# Fitting a nanobody to an N-acetyltransferase domain

The binder, a nanobody, covers a surface of helix, strands and loops on an N-acetyltransferase domain-containing protein from Hyphomicrobiales. Hydrophobic and charged side chains lie close together there.

Target sequence: MIASSPRLIFEAMETRHAPHFYALNNDPQVMQYFPSTLDHAATDAFIARVMAHRAAHGFGLETVFLADTGAFAGFICLLTADFAAPFTPAVEIGWRLMPQVWGRGLAPEGARAALAFGFGELGLEEIVSFTAKSNIASIRVMQKIGMHHRPEDDFDHPALAAGDRLRRHVLYRMRAADFENFSHINET

Starting nanobody: EVQLVESGGGLVQPGGSLRLSCAASGRTLSDFNVGWYRQAPGKGRELVAGIFRRDSAIGYADSVKGRFTISRDNAKNTLYLQMNSLRPEDTAVYYCAFWPSIGLIALFVASDYWGQGTLVTVSS

Predicted starting complex, target first:
């Protein structure tokens, strides 16, 4: 489990969280860099797949709440990326937060907590993150948490059709040694 | 077209055993992450067990650990669930499910495939 951060509480995602994910996955602002919003049935399937991932691997998607109010804020995840690409298999970090909490530095805060869990308790050697090239906000979070990009690592996501507006992705990487150095430098 | 057909359900006494099968057609089982889910009356579907395609990692729900075993036979294109030491709370419709990928964006692209279910009743 990801340890609490100053403003965020983490819970392993489970079926009782479904109403929160119905709202998140049906929000067009939240989902603008995914192929479409999800209805209730598609969100139930999403929850089922993520719960299977945690059962098999011991980590997965964490439901995020604001520490001060208890309000649902979104999710932070570490997931195995098992699609066909030069860098897979890999462990991906990802996030999606409710629009109501954007612009407060919560995505970097939650992502740093997930990286600490991934490199520490899980002993991972590398964590990756990737998103559509147009998703500037998520790319900025990747940069803020100390991940590195090389243009030669850009790729077309094989789950998306040729010509899809989201198909071209950027790939960011962080190794465990990079995380230790970054955390030391950016302690403030 | 992918089709999943579950079989092996039935009525069994507490402490008994059943073996569920999920025969797949239209696609090769080894191309997917695969699992068993169950749904009791008035409840949502819950995970029972899963096998991940790439690394063959296996997970069980805590409620079934040590009693149930998931396995697959790629030559027969069939997924199995061996259920031992059955309890009344295991009563549910059991579904097999196949999904092609798990990563964040992939969760929103590929459709899952589900069978129609097989009923397991554990009653004295």
């Amino acid at each position: 489990m990801i340890a609490s951060s100053p403003r965020l509480i983490f819970e392993a995602m489970e079926t009782r969280h479904a109403p929160h994910f119905y709202a998140l996955n049906n929000d067009p602002q939240v989902m603008q860099y995914f192929p479409s919003t999800l209805d209730h049935a598609a969100t139930d399937a999403f929850i089922a797949r993520v719960m299977a991932h945690r059962a098999a691997h011991g980590f997965g998607l964490e439901t995020v709440f604001l520490a001060d109010t208890g309000a649902f804020a979104g999710f932070i995840c570490l997931l195995t990326a098992d699609f066909a690409a030069p860098f897979t298999p890999a462990v991906e970090i990802g996030w999606r937060l409710m629009p109501q909490v954007w612009g407060r530095g919560l995505a970097p805060e939650g992502a740093r907590a997930a990286l600490a869990f991934g490199f520490g308790e899980l002993g991972l050697e590398e964590i990756v993150s990737f998103t559509a090239k147009s998703n500037i906000a998520s790319i900025r979070v990747m940069q803020k948490i100390g991940m590195h990009h090389r243009p030669e690592d850009d790729f077309d996501h094989p789950a998306l059709a040729a010509g899809d507006r989201l198909r071209r992705h950027v790939l960011y990487r962080m190794r465990a040694a990079d995380f230790e150095n970054f955390s030391h430098i950016n302690e403030t | 077209e992918v089709q999943l057909v579950e079989s092996g359900g039935g009525l069994v006494q507490p402490g008994g055993s059943l073996r569920l099968s999920c025969a797949a057609s239209g696609r090769t089982l080894s191309d997917f992450n695969v699992g068993w889910y169950r749904q009791a009356p008035g409840k949502g579907r819950e995970l029972v067990a899963g096998i991940f395609r790439r690394d063959s990692a296996i997970g069980y729900a805590d409620s079934v650990k040590g009693r149930f075993t998931i396995s697959r036979d790629n030559a027969k294109n069939t997924l199995y669930l061996q259920m031992n030491s059955l309890r009344p709370e295991d009563t549910a419709v059991y579904y097999c499910a196949f999904w092609p990928s798990i990563g964040l964006i992939a969760l929103f692209v590929a459709s899952d495939y589900w069978g129609q279910g097989t009923l397991v009743t554990v009653s004295s």

All structures and binding outcomes here are computed, not measured. Numbering runs sequentially along each chain, without an antibody scheme. Each round mutates the reference, meaning the best binder so far.

## Round 1: G59T

Gly59, in the binder's CDR2 loop, grazes target Ala55 and Ala56. Does G59T strengthen, weaken or preserve binding?

Prediction: It weakens it greatly. Thr59 presses against both alanines and target Ala52, but binder Tyr37 loses its hydrogen bond to target Ala48. The added bulk may shift the binder on this helix. The reference stands.

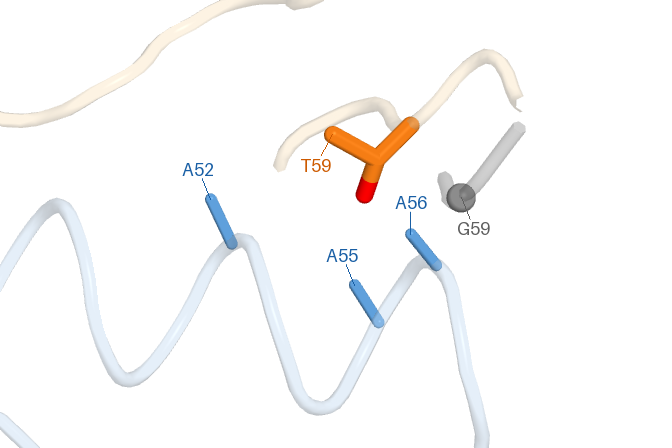
G59T beside target Ala52, Ala55 and Ala56, with the old side chain gray, the new orange and target residues blue. Dashes in these pictures mark polar contacts in a single prediction; the text counts only contacts that most of the models share.

## Round 2: R53H/A106Y

Binder Arg53 hydrogen-bonds to the backbone of target Asp82, while Ala106, in CDR3, has no steady partner. Would R53H/A106Y bind less well than the reference?

Prediction: No, it would bind better, and it becomes the reference. His53 only brushes Asp82, but Tyr106 lies against target Phe83, His157 and Ala159. The ring plausibly fills unused space, though neither mutation is tested alone.

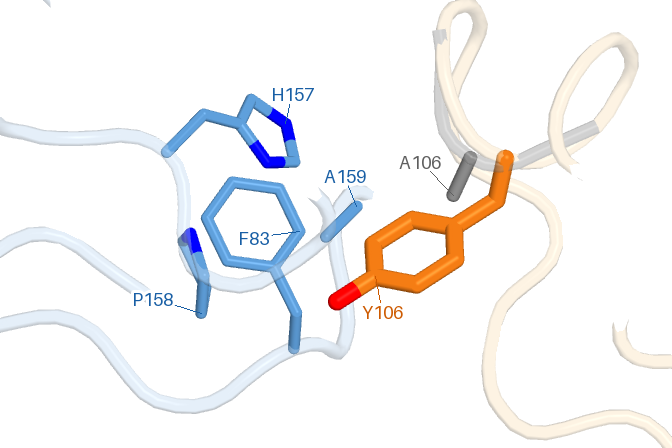
A106Y with target Phe83, His157, Pro158 and Ala159.

## Round 3: W99F/G103A/I105L

In CDR3, Trp99 contacts target Arg49 and Ala52, Gly103 skims target Thr80 and Glu92, and Ile105 meets target Phe34, His157 and Leu160. Is the binder worse after W99F/G103A/I105L?

Prediction: No, it binds better, and all three carry forward. Phe99 keeps Arg49, Ala103 reaches target Phe83, and Leu105 retains its partners. Binder Leu104 gains target Cys77 and Leu79, suggesting that the combination seats the loop more snugly.

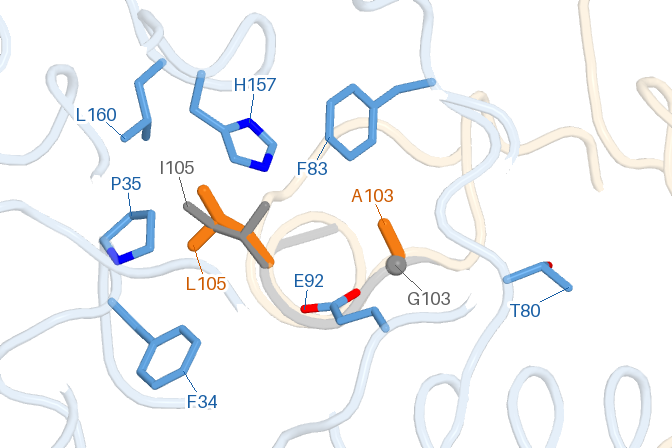
I105L and G103A with target Phe34, Phe83, His157 and Leu160.

## Round 4: H53R/F99W/L105S

Binder His53 brushes target Asp82, Phe99 rests on target Arg49, and Leu105 touches target Phe34, His157 and Leu160. Would binding be better or worse after H53R/F99W/L105S?

Prediction: Far worse, so the reference stays. The two reversions recover their earlier contacts. Ser105 hydrogen-bonds to His157 but gives up Phe34 and Leu160, and that lost hydrophobic packing is a likely cost.

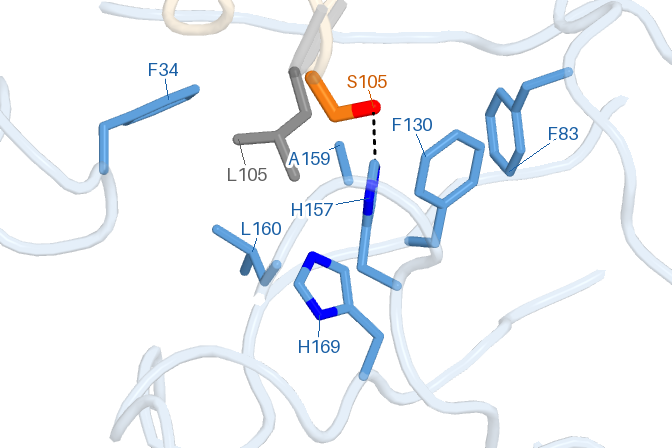
L105S with target Phe34, His157 and Leu160.

## Round 5: F99D/L107F/D112E

Binder Phe99, Leu107 and Asp112 all touch target Arg49, with Asp112 forming a salt bridge. Leu107 also meets target Phe46 and Val50. Does F99D/L107F/D112E strengthen, weaken or preserve binding?

Prediction: It weakens it sharply, and the set is dropped. Asp99 takes over the salt bridge, Glu112 disengages, and Phe107 loses Val50. Binder Leu104 and Tyr106 each lose a hydrogen bond, suggesting a displaced CDR3.

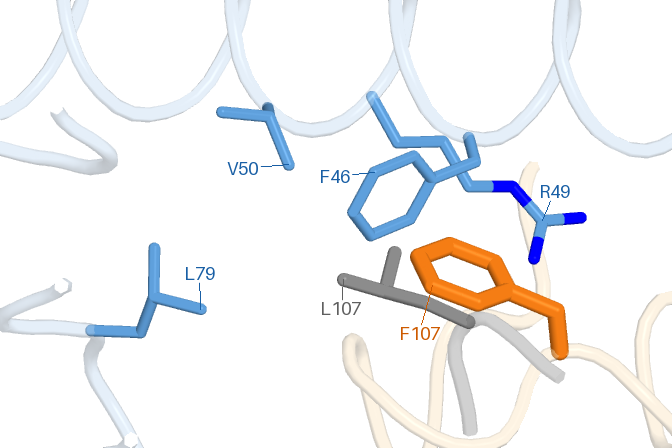
L107F with target Phe46, Arg49, Val50 and Leu79.

## Round 6: R54P

Binder Arg54 hydrogen-bonds to the target backbone at Asp82, Phe83 and Thr88. Would R54P bind less well than the reference?

Prediction: Yes, much less well, so arginine stays. Pro54 has no lasting contact, and binder Phe52, Asp55 and Ala57 all lose target His57. Proline's rigid backbone probably distorts CDR2.

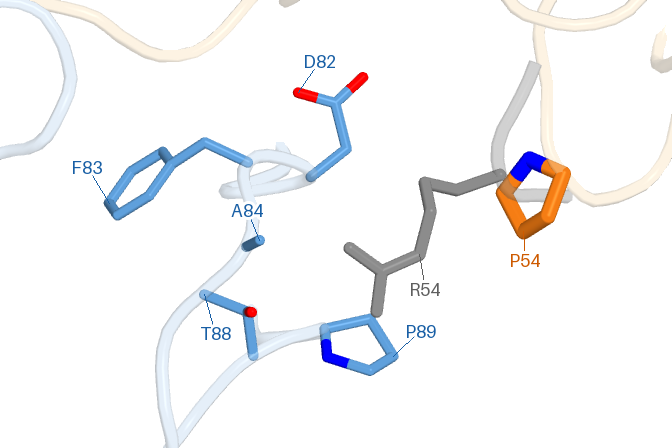
R54P with target Asp82, Phe83 and Thr88.

## Round 7: A103G/L105E/F108Y

Binder Ala103 touches target Phe83, and Leu105 touches target Phe34, His157 and Leu160. Binder Phe108 nestles among target Met31, Phe34, Leu38 and Phe46. Is the binder worse after A103G/L105E/F108Y?

Prediction: Yes, far worse, and none is kept. Gly103 loses Phe83, and Tyr108 retains only Leu38. Glu105 meets target Phe130 but sits near target Glu92, so charge repulsion may compound the poorer packing.

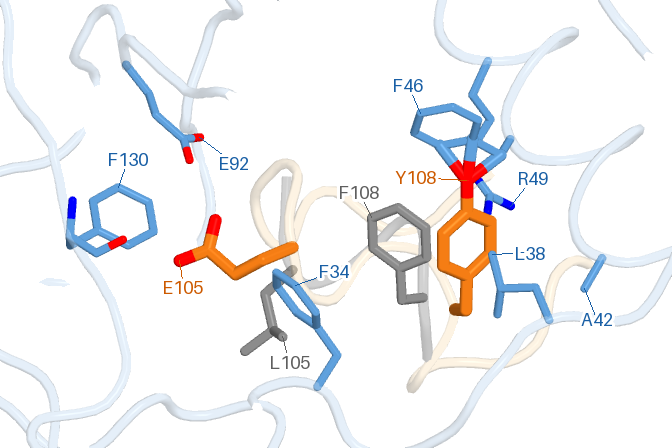
F108Y and L105E with target Phe34, Leu38, Glu92 and Phe130.

## Round 8: Y106M/F108T

Binder Tyr106 contacts target Phe83, His157 and Ala159, hydrogen-bonding to that alanine's backbone. Binder Phe108 covers target Met31, Phe34, Leu38 and Phe46. Would binding be better or worse after Y106M/F108T?

Prediction: Much worse, leaving the reference unchanged. Met106 finds no stable partner, and Thr108 reaches only Phe34 and Leu38. These smaller side chains seem unable to cover the same surface as the rings.

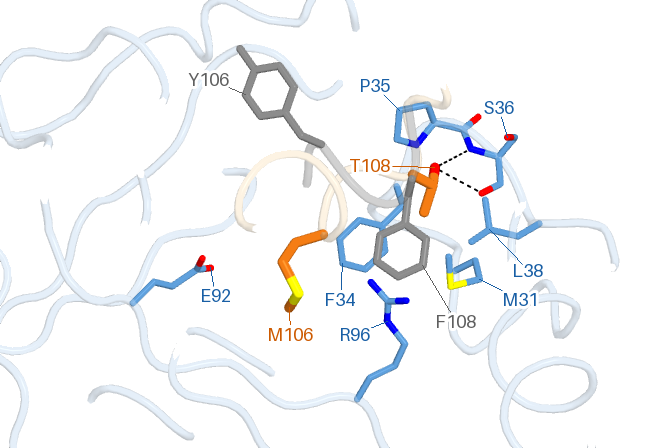
F108T and Y106M with target Met31, Phe34 and Leu38.

## Round 9: G59P

Binder Gly59 lies just within reach of target Ala55 and Ala56. Does G59P strengthen, weaken or preserve binding?

Prediction: It weakens it severely, so glycine stays. Pro59 contacts both alanines, but binder Phe52 loses target His53 and His57. Taken with threonine, this suggests that glycine's small size or backbone freedom matters.

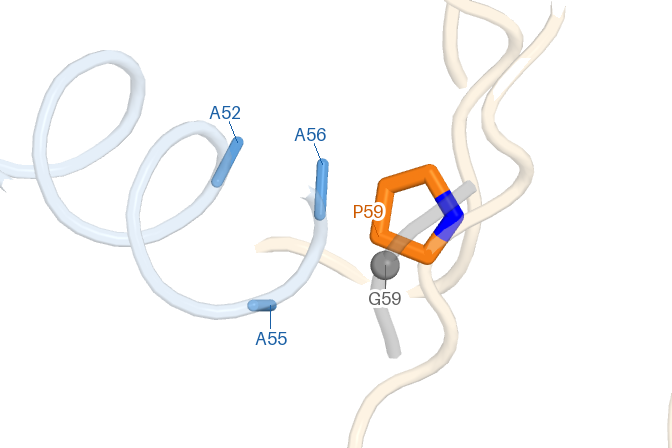
G59P with target Ala52, Ala55 and Ala56.

## Round 10: A57I/L107E/F108Q

Binder Ala57 sits against target Ala56 and His57, while binder Leu107 and Phe108 share the hydrophobic patch around target Phe46. Would A57I/L107E/F108Q bind less well than the reference?

Prediction: Yes, far less well, and it is discarded. The modelled placement is too uncertain to read contacts from. Putting two polar groups on a greasy patch is one possible cause.

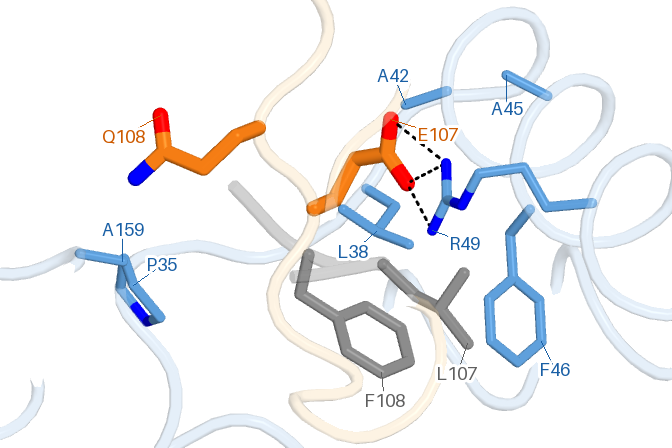
L107E and F108Q with target Leu38, Phe46 and Arg49.

## Round 11: S101V/A103Q/D112Y

Binder Ser101 hydrogen-bonds to target Asp82, Ala103 touches target Phe83, and Asp112 pairs with target Arg49. Is the binder worse after S101V/A103Q/D112Y?

Prediction: Yes, much worse, and the reference holds. No reliable arrangement emerges, so blaming the lost serine hydroxyl or crowding by glutamine is conjecture.

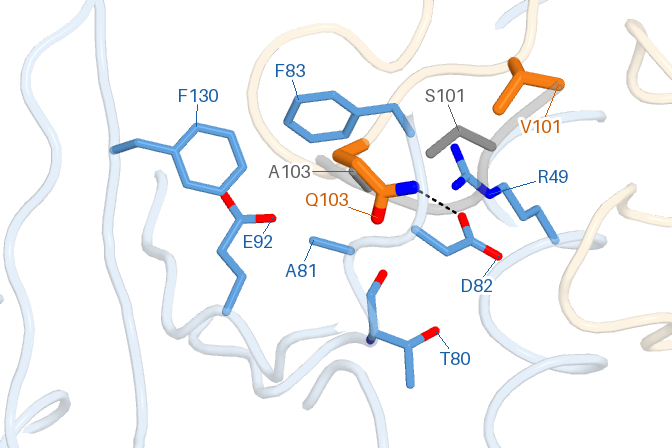
A103Q and S101V with target Asp82, Phe83 and Glu92.

## Round 12: D112G

Binder Asp112 lies against target Arg49 in a salt bridge. Would binding be better or worse after D112G?

Prediction: Better, making this the reference. Gly112 has no steady contact, while framework Leu47 gains target Ala48. The contacts hardly explain the gain, though glycine may let the base of CDR3 relax.

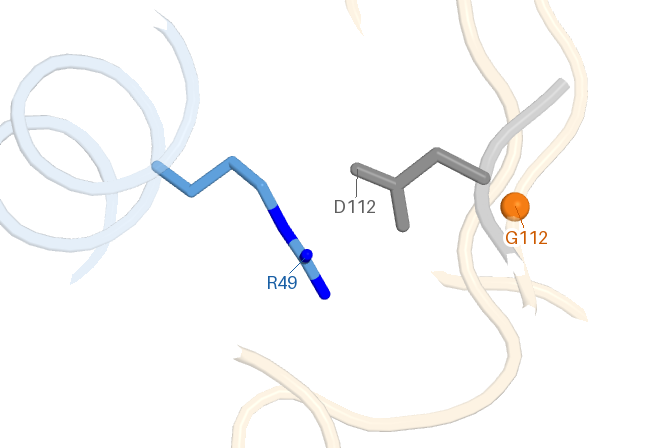
D112G with target Arg49.

## Round 13: F99L

Binder Phe99 rests against target Arg49. Does F99L strengthen, weaken or preserve binding?

Prediction: It weakens it greatly, so phenylalanine stays. Leu99 still touches Arg49, but binder Leu47 loses target Ala48 and Met51. An aromatic face may suit arginine's flat, positive group better than a branched chain does.

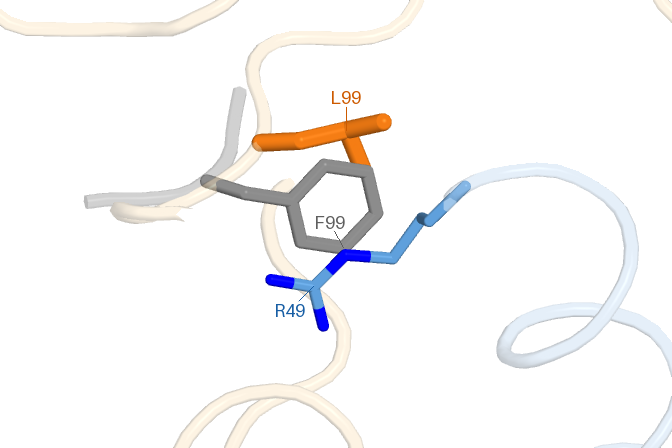
F99L with target Arg49.

## Round 14: R54S

In the current reference, binder Arg54 simply leans on target Asp82. Would R54S bind less well?

Prediction: No, about as well, and the reference is unchanged. Ser54 only grazes Asp82. The long side chain appears dispensable, which supports a backbone explanation for proline's effect.

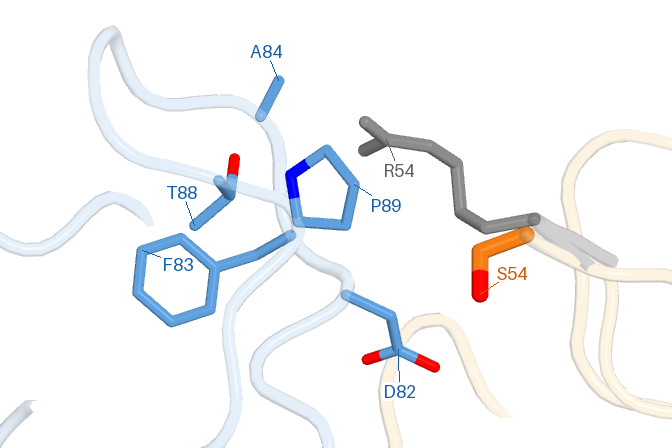
R54S with target Asp82, Phe83 and Thr88.

## Round 15: D55G/F99S/S101L

Binder Asp55 hydrogen-bonds to target His57, and Phe99 contacts target Arg49. Binder Ser101 bonds to target Arg49 and Asp82 and touches Phe83. Is the binder worse after D55G/F99S/S101L?

Prediction: Yes, far worse, and none carries forward. The complex cannot be modelled with confidence. Removing a ring and two hydrogen-bonding side chains may cost too many anchors at once.

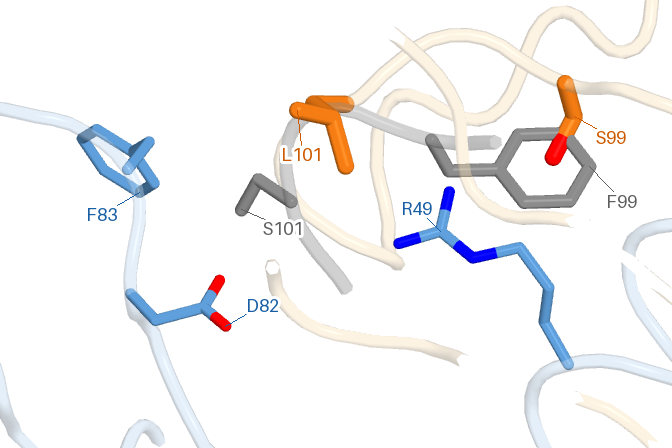
S101L and F99S with target Arg49, Asp82 and Phe83.

## Round 16: D55N/L104D/L105Y

Binder Asp55 bonds to target His57. Binder Leu104 sits among target Phe34, Phe75, Cys77 and Leu79, and Leu105 bridges the target loops bearing Phe34 and His157. Would binding be better or worse after D55N/L104D/L105Y?

Prediction: Much worse, so the set is dropped. There is no dependable placement to inspect, but burying Asp104 among hydrophobic residues would probably be costly.

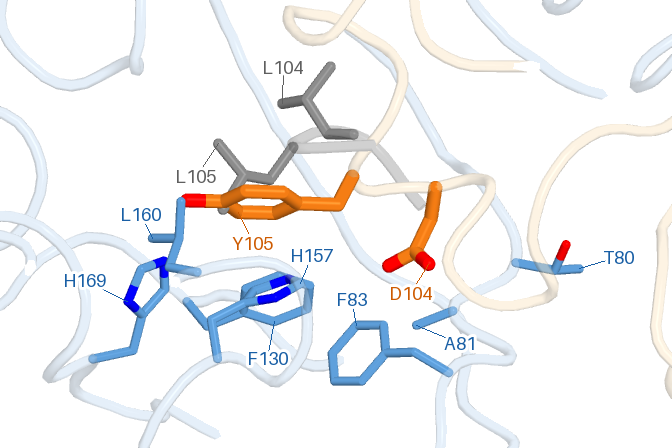
L105Y and L104D with target Phe83, Phe130, His157 and Leu160.

## What this target wants

The best design comes from round 12 and carries R53H/W99F/G103A/I105L/A106Y/D112G. It is predicted to bind far better than the start, with a confidently modelled interface.

Final nanobody: EVQLVESGGGLVQPGGSLRLSCAASGRTLSDFNVGWYRQAPGKGRELVAGIFHRDSAIGYADSVKGRFTISRDNAKNTLYLQMNSLRPEDTAVYYCAFFPSIALLYLFVASGYWGQGTLVTVSS

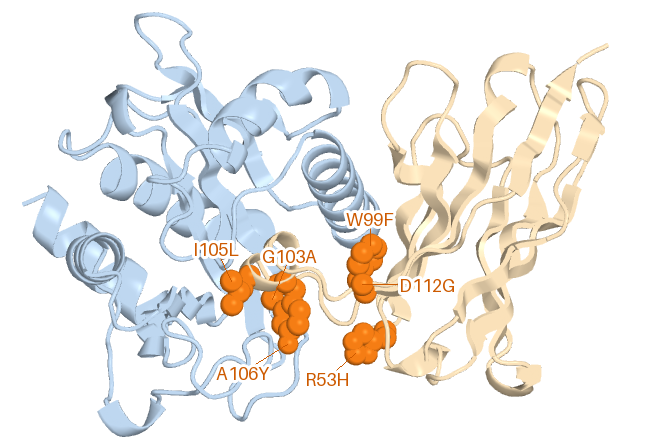
The final complex, with the target pale blue, the binder pale orange and side chains that differ from the start as orange spheres.

The predictions favor a largely hydrophobic CDR3. Binder Leu104 reaches the target's strands, Leu105 spans target Phe34 and Leu160, and Leu107 and Phe108 cover the patch around target Phe46. They also favor a small alanine at binder position 103 and a tyrosine at 106 beside target Phe83, and a phenylalanine at 99 against target Arg49. Most of these preferences rest on combined mutations.

The favored design keeps hydrogen bonds from binder Asn33, Ser101 and the Ile102 backbone to target Asp82, and from binder Asp55 to target His57. Glycine is preferred at binder positions 59 and 112, the latter even at the price of a salt bridge, while 54 accepts arginine or serine.

The predictions argue against proline at binder position 54, threonine or proline at 59, non-aromatic residues at 99, and polar or charged replacements at 104, 105, 107 and 108.